Designing a minibinder against a Clp protease adaptor

The target was the ATP-dependent Clp protease adaptor protein from Planctomycetota.

Target sequence: MPSIGVSVTPELETDTETRLAPLFHVVLVDDQEHTYEYVVEMVSKVFRKSSEVSFRHAVEVDGTGRTILQTCALEVAELKRDQVKSYGGDWRLGSVTSMHAELERAE

Starting binder sequence: VSEEEEFLEDEDFFTILEALIKASNERKKERLIDALRVAFKIFASDSELYKLFLKKVLEYIEKNGGKMSEEDLEEIYDEVLEEAR

This is the structural model for those sequences.
Amino acid sequence: MPSIGVSVTPELETDTETRLAPLFHVVLVDDQEHTYEYVVEMVSKVFRKSSEVSFRHAVEVDGTGRTILQTCALEVAELKRDQVKSYGGDWRLGSVTSMHAELERAE
Amino acid sequence: VSEEEEFLEDEDFFTILEALIKASNERKKERLIDALRVAFKIFASDSELYKLFLKKVLEYIEKNGGKMSEEDLEEIYDEVLEEAR
């Protein structure tokens, strides 16, 4: 049953090509325990964004309560959410907890 | 070392901005000043961007009676980046 290397590759693309695989937003949720500097640092490192782009995300989450950091396939979105939740606290405020991220289906 | 110098400058900068900004409450004012401090830090490595951002922020604050929202800050920030390109 050679299903992994050879037969999976061709068949793996059949249904996803005809139905567009769902994408997920990795959404950062605002809180009172993390500074702008923390958000810029965390977003830059976890999502590989410039400081300039990361600052825009910090402003958006501060102003609206949330910001979409990345839109990607579920497995990648789950990895990124977990990376946010494990980044650590903000020593500047004495916070010991990471920020929260949620997944939201893009469509 | 750099934290001590940055903290001292931030205290003076923070005091000046706080006197100019008439936010609706202290928490919102604190978050806005924090955002401005970080934005100035991002621009600090490029004196042209720093000067332009400072000019636009001060002009906006004066023109709008000390009021500024996070959205206004983002708009000014984006204008500075566009003009520098």

All structures and binding outcomes described here were computed, and none was checked by experiment.

1. The first design made the replacement A35S in helix 2 of the starting binder, where alanine rested against target Y36. Computed binding went down sharply, and the complex could not be modeled reliably. A hydroxyl may be costly to bury beside that ring. The starting binder remained the parent, the best design so far and the basis for the next comparison.

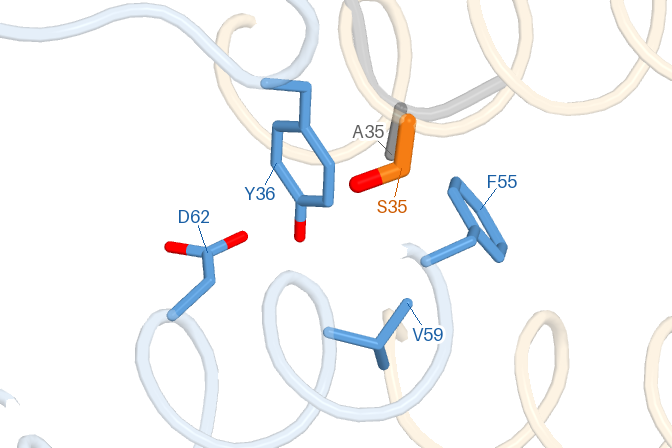
A35S overlaid on the parent's pose, with the old side chain gray, the new one orange, and target Y36, F55, V59 and D62 blue. In every panel, a dashed line is a polar contact in that particular model; some don't hold up in repeat predictions, and the text doesn't count them.

2. I42F/L73Y changed two binder residues that touched target F55, with I42 also reaching target S51 and E52. The design was predicted to bind worse and was dropped. Its placement was uncertain; either new ring might have crowded the space around target F55.

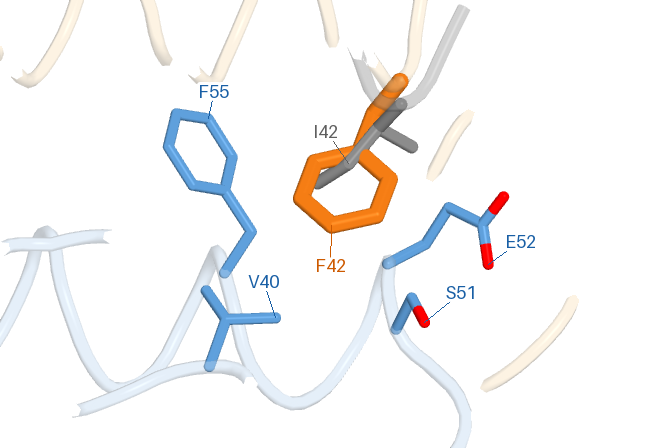
I42F with target V40, S51, E52 and F55.

3. D34Q replaced a helix 2 aspartate that lay against target Y36 and hydrogen-bonded to its backbone. Predicted binding was improved, and this design became the parent. Glutamine kept both interactions and also reached target T35, although binder R31 lost its salt bridge to target D30. A longer, neutral side chain probably suited this acidic neighborhood.

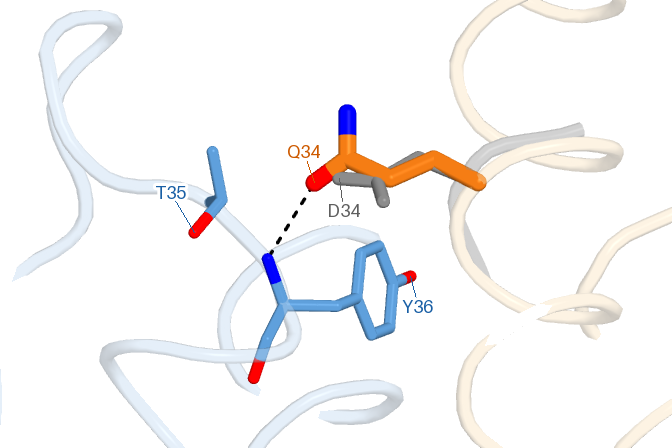
D34Q with target T35 and Y36.

4. Q34N/L81R shortened that glutamine beside target T35 and Y36, and replaced a helix 4 leucine touching target E52. The predicted effect was strongly negative, so the parent stayed. No dependable pose emerged. Asparagine may have lacked the necessary reach, but its effect could not be separated from the arginine's.

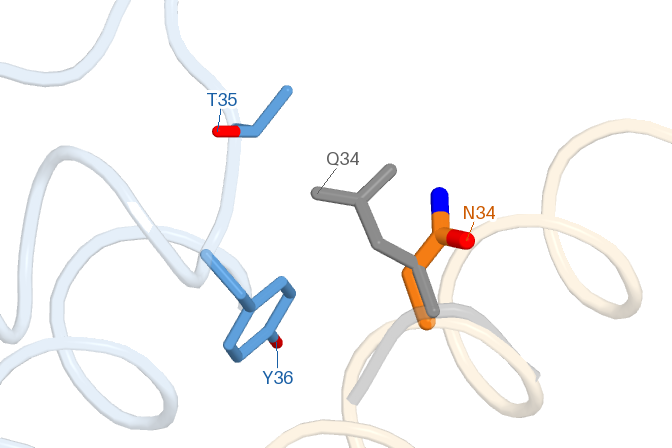
Q34N overlaid on the parent's pose, beside target T35 and Y36.

5. V38Y enlarged a helix 2 valine nestled among target Y36, E37 and F55. The design was expected to be a weaker binder and was set aside. Tyrosine kept those contacts and added target V40, but binder Q34 lost its hydrogen bond, and binder A35 and I42 lost some packing. The ring may have pushed its neighbors away from the target.

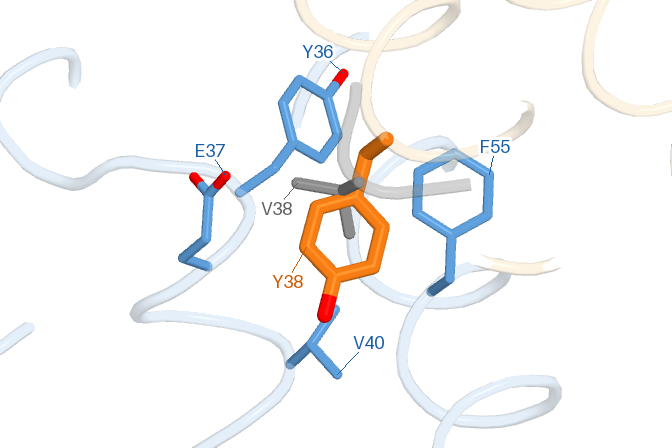
V38Y with target Y36, E37, V40 and F55.

6. E70P/R85Q replaced a helix 4 glutamate close to the likewise negative target D62, and a terminal arginine with no lasting target contact. Computed binding went up, and both replacements were carried forward. Proline sat against target G63, while binder R31 regained its salt bridge to target D30 and bonded to the backbone of target D31. Binder R27 also met target Q32. Relief of charge repulsion is a plausible explanation, though neither replacement was tested alone.

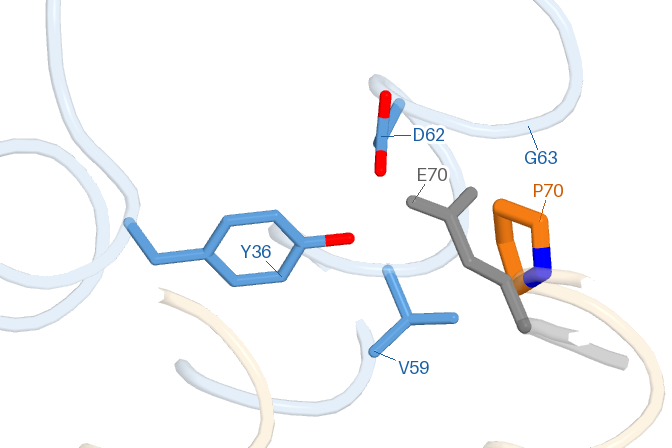
E70P with target Y36, V59, D62 and G63.

7. A35N put an amide where the parent's alanine touched target Y36 and F55. The design was predicted to bind much worse and was discarded. No clear binding arrangement was found, suggesting that asparagine was too polar or too large for this aromatic patch.

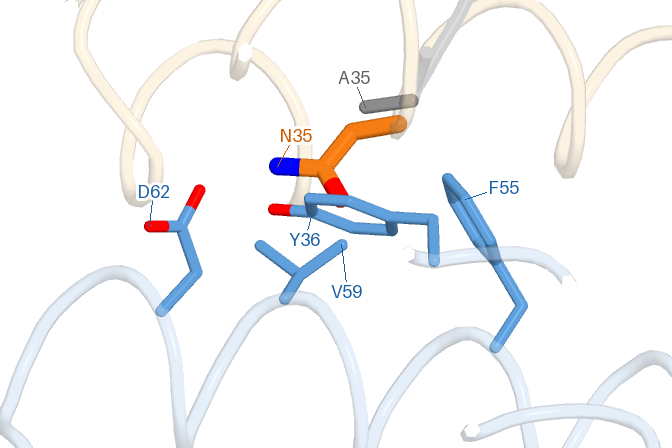
A35N overlaid on the parent's pose, near target Y36, F55, V59 and D62.

8. A35L offered the same target rings, Y36 and F55, a larger hydrophobic partner. Predicted binding was greatly reduced, and alanine was retained. The pose was again unresolved. Taken with serine and asparagine, leucine suggested that this site had little room for anything beyond a methyl group, whatever its polarity.

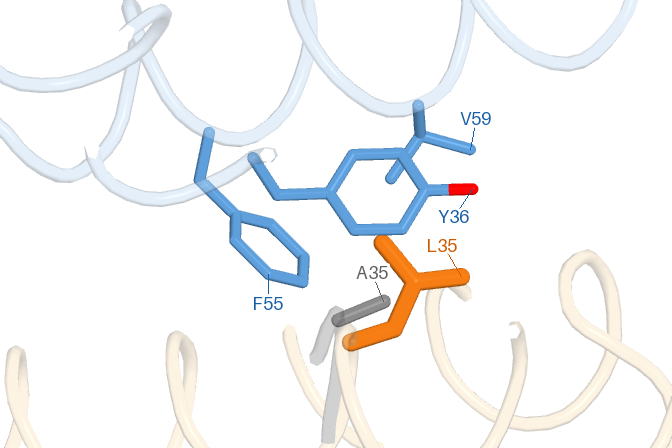
A35L with target Y36, F55 and V59.

9. V38R/L81Q exchanged the valine on target Y36, E37 and F55, and the leucine on target E52. Computed binding fell steeply, and neither replacement was kept. The binder could not be placed with confidence. Arginine might have disrupted aromatic packing despite the acid nearby, although L81Q could also have contributed.

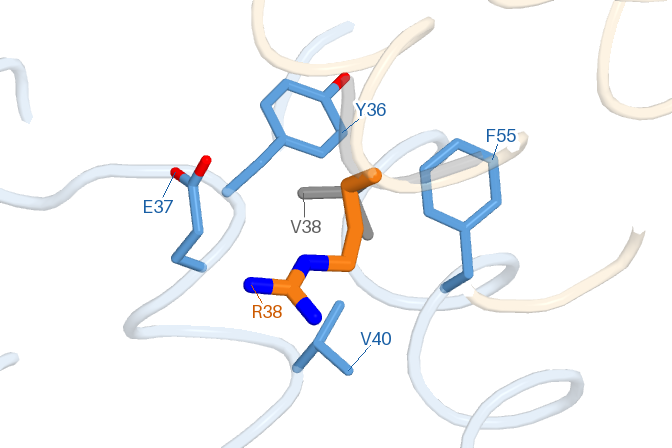
V38R with target Y36, E37, V40 and F55.

10. R31Q neutralized a helix 2 arginine that formed salt bridges with target D30 and D62 and bonded to the backbone of target D31. The design was expected to be a much weaker binder and was dropped. Glutamine made only a hydrogen bond to target Q32, apparently a poor substitute for the charge pairing.

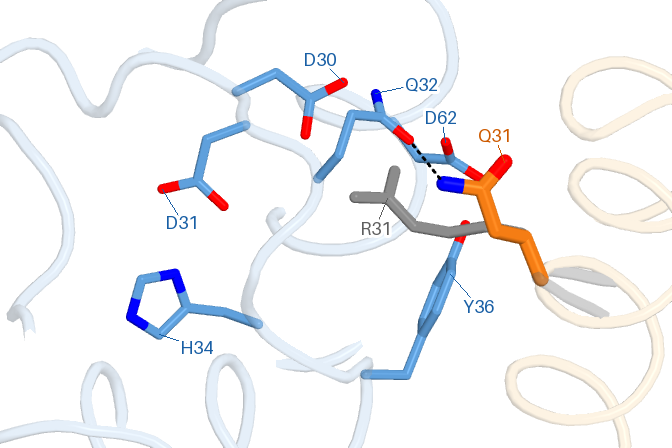
R31Q with target D30, D31, Q32, H34, Y36 and D62.

11. V38N introduced a similarly sized polar residue where valine met target Y36, E37 and F55. The predicted effect was large and negative, so valine stayed. There was no trustworthy pose to inspect, but the target's rings probably needed a nonpolar partner, and asparagine also tends to weaken helices.

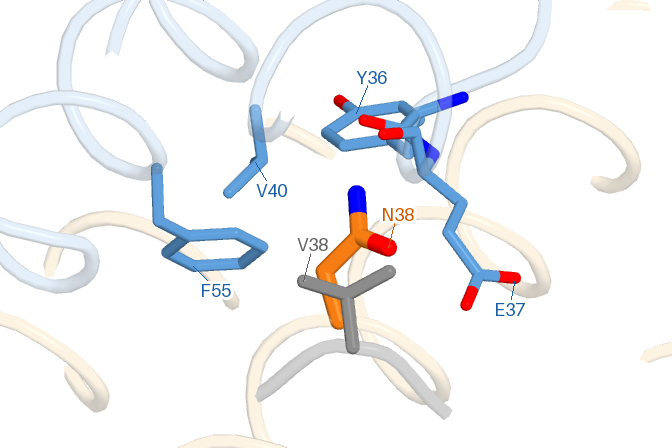
V38N overlaid on the parent's pose, among target Y36, E37, V40 and F55.

12. R31L substituted a hydrophobic side chain for the arginine that engaged target D30, D31 and D62. The design was predicted to bind far worse, leaving the parent in place. No reliable complex formed in the model. As with glutamine, loss of the positive charge was the likely cause.

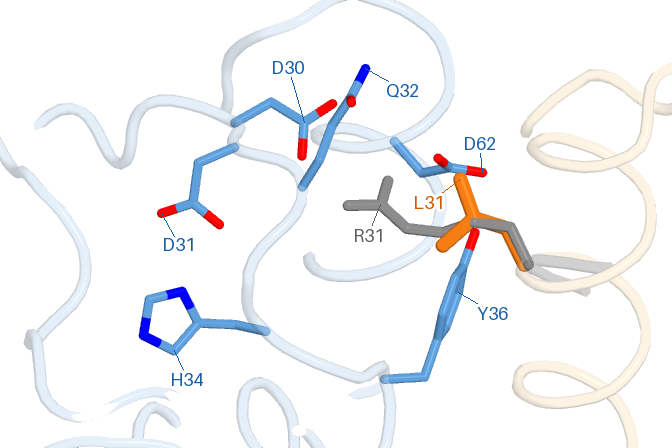
R31L with target D30, D31, Q32, H34, Y36 and D62.

13. R27M/R31E/K41I changed three basic residues in helix 2: R27 touched target Q32, R31 held the target's aspartates, and K41 paired with target E37. Predicted binding was reduced, and the design was set aside. The binder adopted a different pose, with M27 against target Y36 and neither E31 nor I41 in steady contact. Losing the salt bridges may have released it from its earlier position.

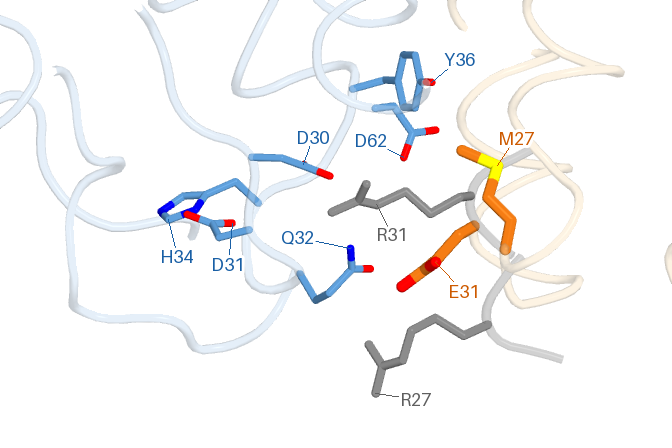
R31E and R27M with target D30, D31, Q32, H34, Y36 and D62.

14. L81E placed an acid where the helix 4 leucine touched target E52. The predicted effect was positive, and this design became the parent. The new glutamate lay near the like charge of target E52, which did not explain the gain. Elsewhere, binder P70 reached target Y36 and V59, and binder E71 reached target V59, while binder R27 loosened from target Q32. Helix 4 may have settled more favorably.

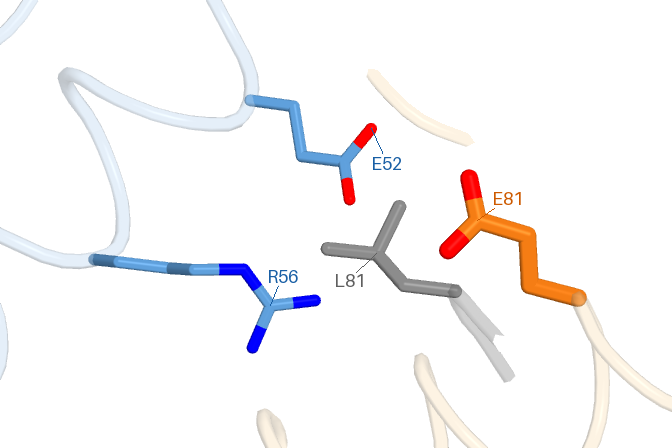
L81E with target E52 and R56.

15. R27Y replaced an arginine that now only grazed target Q32. Computed binding went down markedly, and arginine was retained. Tyrosine found no lasting partner, and binder A35 and P70 lost packing contacts, although binder E81 gained a salt bridge to target R56. The arginine's charge may have attracted the acidic target surface even without close contact.

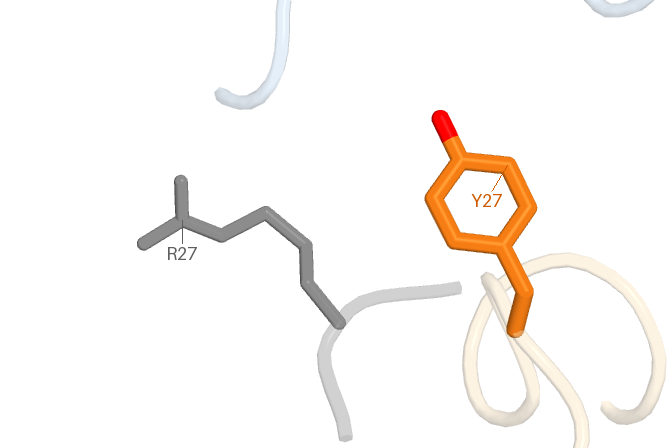
R27Y with the parent overlaid on the new pose and no target residue near enough to draw.

16. Q34D restored the original aspartate where glutamine touched target T35 and Y36 and bonded to the latter's backbone. The design was expected to be a far weaker binder, so glutamine stayed. Aspartate only brushed those residues, and the pose shifted, bringing binder I16, L20 and F43 onto target F55, V59 and E52, respectively. Glutamine probably helped hold helix 2 in position.

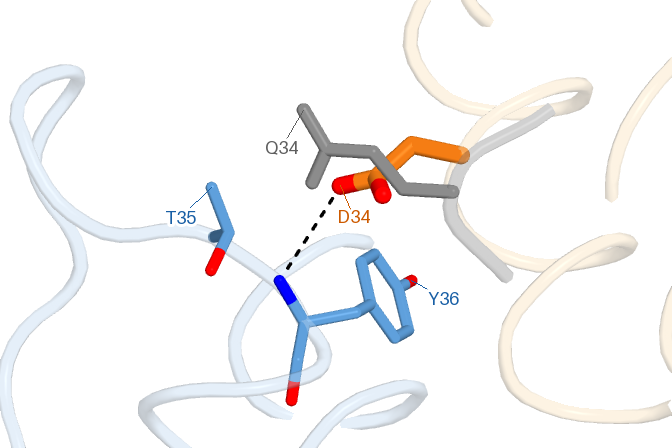
Q34D with target T35 and Y36.

17. E9L/E71F/Y77F changed a helix 1 glutamate with no regular target contact and two helix 4 residues, E71 on target V59 and Y77 on target E52 and F55. The design was predicted to bind better and became the parent. Binder F71 covered target V59 and G63, F77 kept the tyrosine's contacts, and L9 stayed unengaged. Binder E81 paired with target R56 and binder R27 returned to target Q32, while binder P70 lost packing. Better hydrophobic coverage may have helped, but no single replacement could be credited.

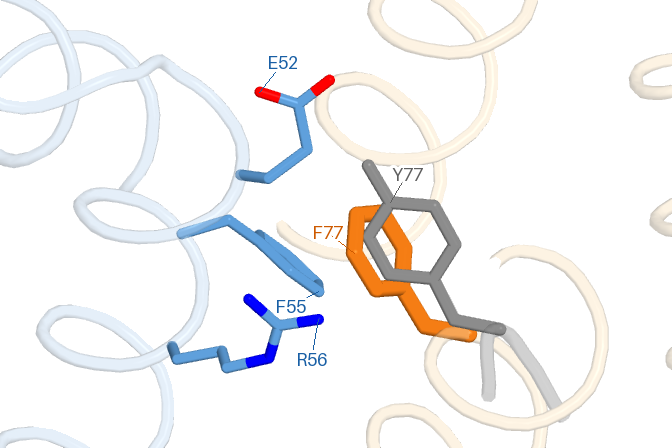
Y77F with target E52, F55 and R56.

18. A23I/L73F/E74L altered a loop alanine without a steady partner, the leucine on target F55 and the glutamate on target V59. Predicted binding was sharply reduced, and none was kept. Binder I23 stayed unengaged, F73 still met target F55, and L74 touched target R56 and V59, but binder F71 traded target V59 for T64. Crowding at position 73 would fit design 2 as well, though removing an acid near target R56 may also have mattered.

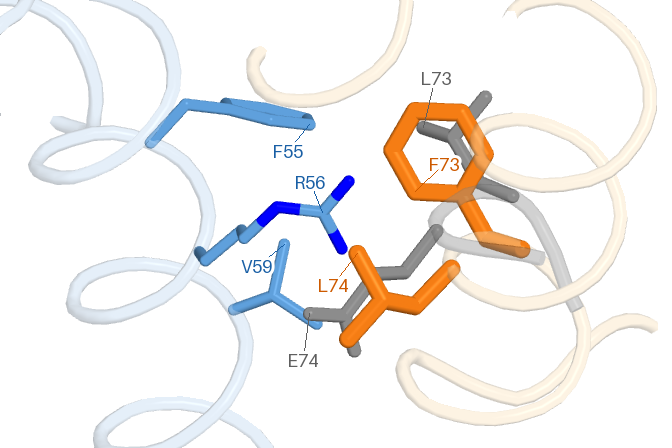
E74L and L73F with target F55, R56 and V59.

19. K22N/R27Y/L54R replaced the arginine now hydrogen-bonded to target Q32, plus a loop lysine and a helix 3 leucine that had no persistent target contacts. The predicted effect was strongly negative, and the parent stood. None of the new residues engaged the target steadily, though binder P70 regained target V59. Design 15 made R27Y a likely contributor.

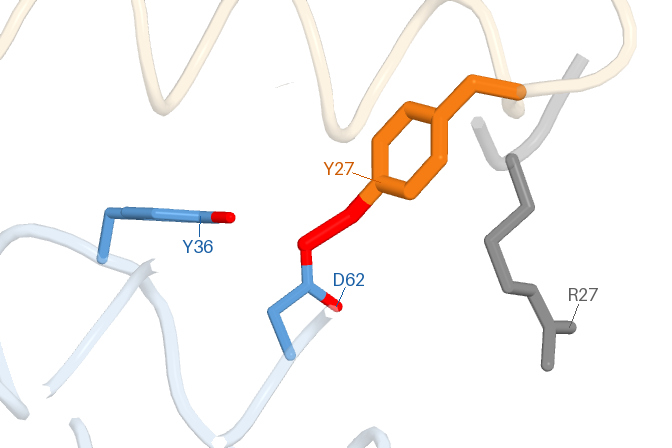
R27Y with the parent overlaid on the new pose, near target Y36 and D62.

The best overall was design 17, carrying E9L/D34Q/E70P/E71F/Y77F/L81E/R85Q. It was predicted to bind far better than the starting binder, and its interface was modeled with confidence.

Final binder sequence: VSEEEEFLLDEDFFTILEALIKASNERKKERLIQALRVAFKIFASDSELYKLFLKKVLEYIEKNGGKMSPFDLEEIFDEVEEEAQ

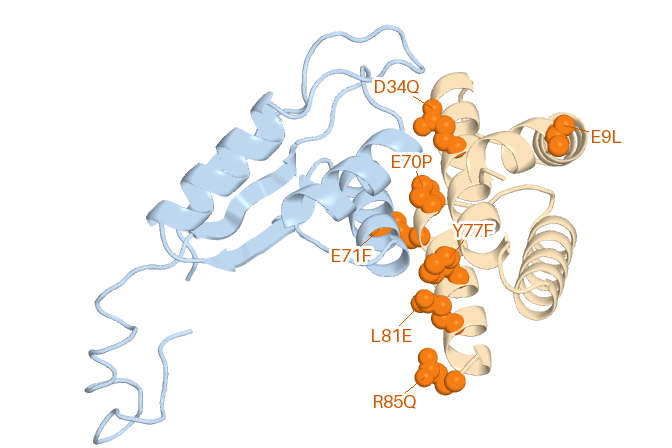
The final complex, with the target pale blue, the binder pale orange and side chains that differ from the start as orange spheres.

The predictions favor a binder that covers target Y36 and F55 with closely fitting nonpolar side chains: alanine at 35 and valine at 38, supported by binder A39, I42, L73 and F77. Around this center, they favor arginine at 31 to pair with target D30 and D62, arginine at 27 near target Q32, and glutamine at 34 to reach the backbone of target Y36. In helix 4, the preferred combination has uncharged proline at 70, phenylalanine at 71 over target V59 and G63, and acids at 78 and 81 facing target R56, although P70, F71 and F77 were only tested alongside other replacements. The predictions argue against enlarging position 35, making 38 polar or bulky, shortening 34, or giving up either arginine. Less certainly, they also disfavor aromatic rings at 42 and 73.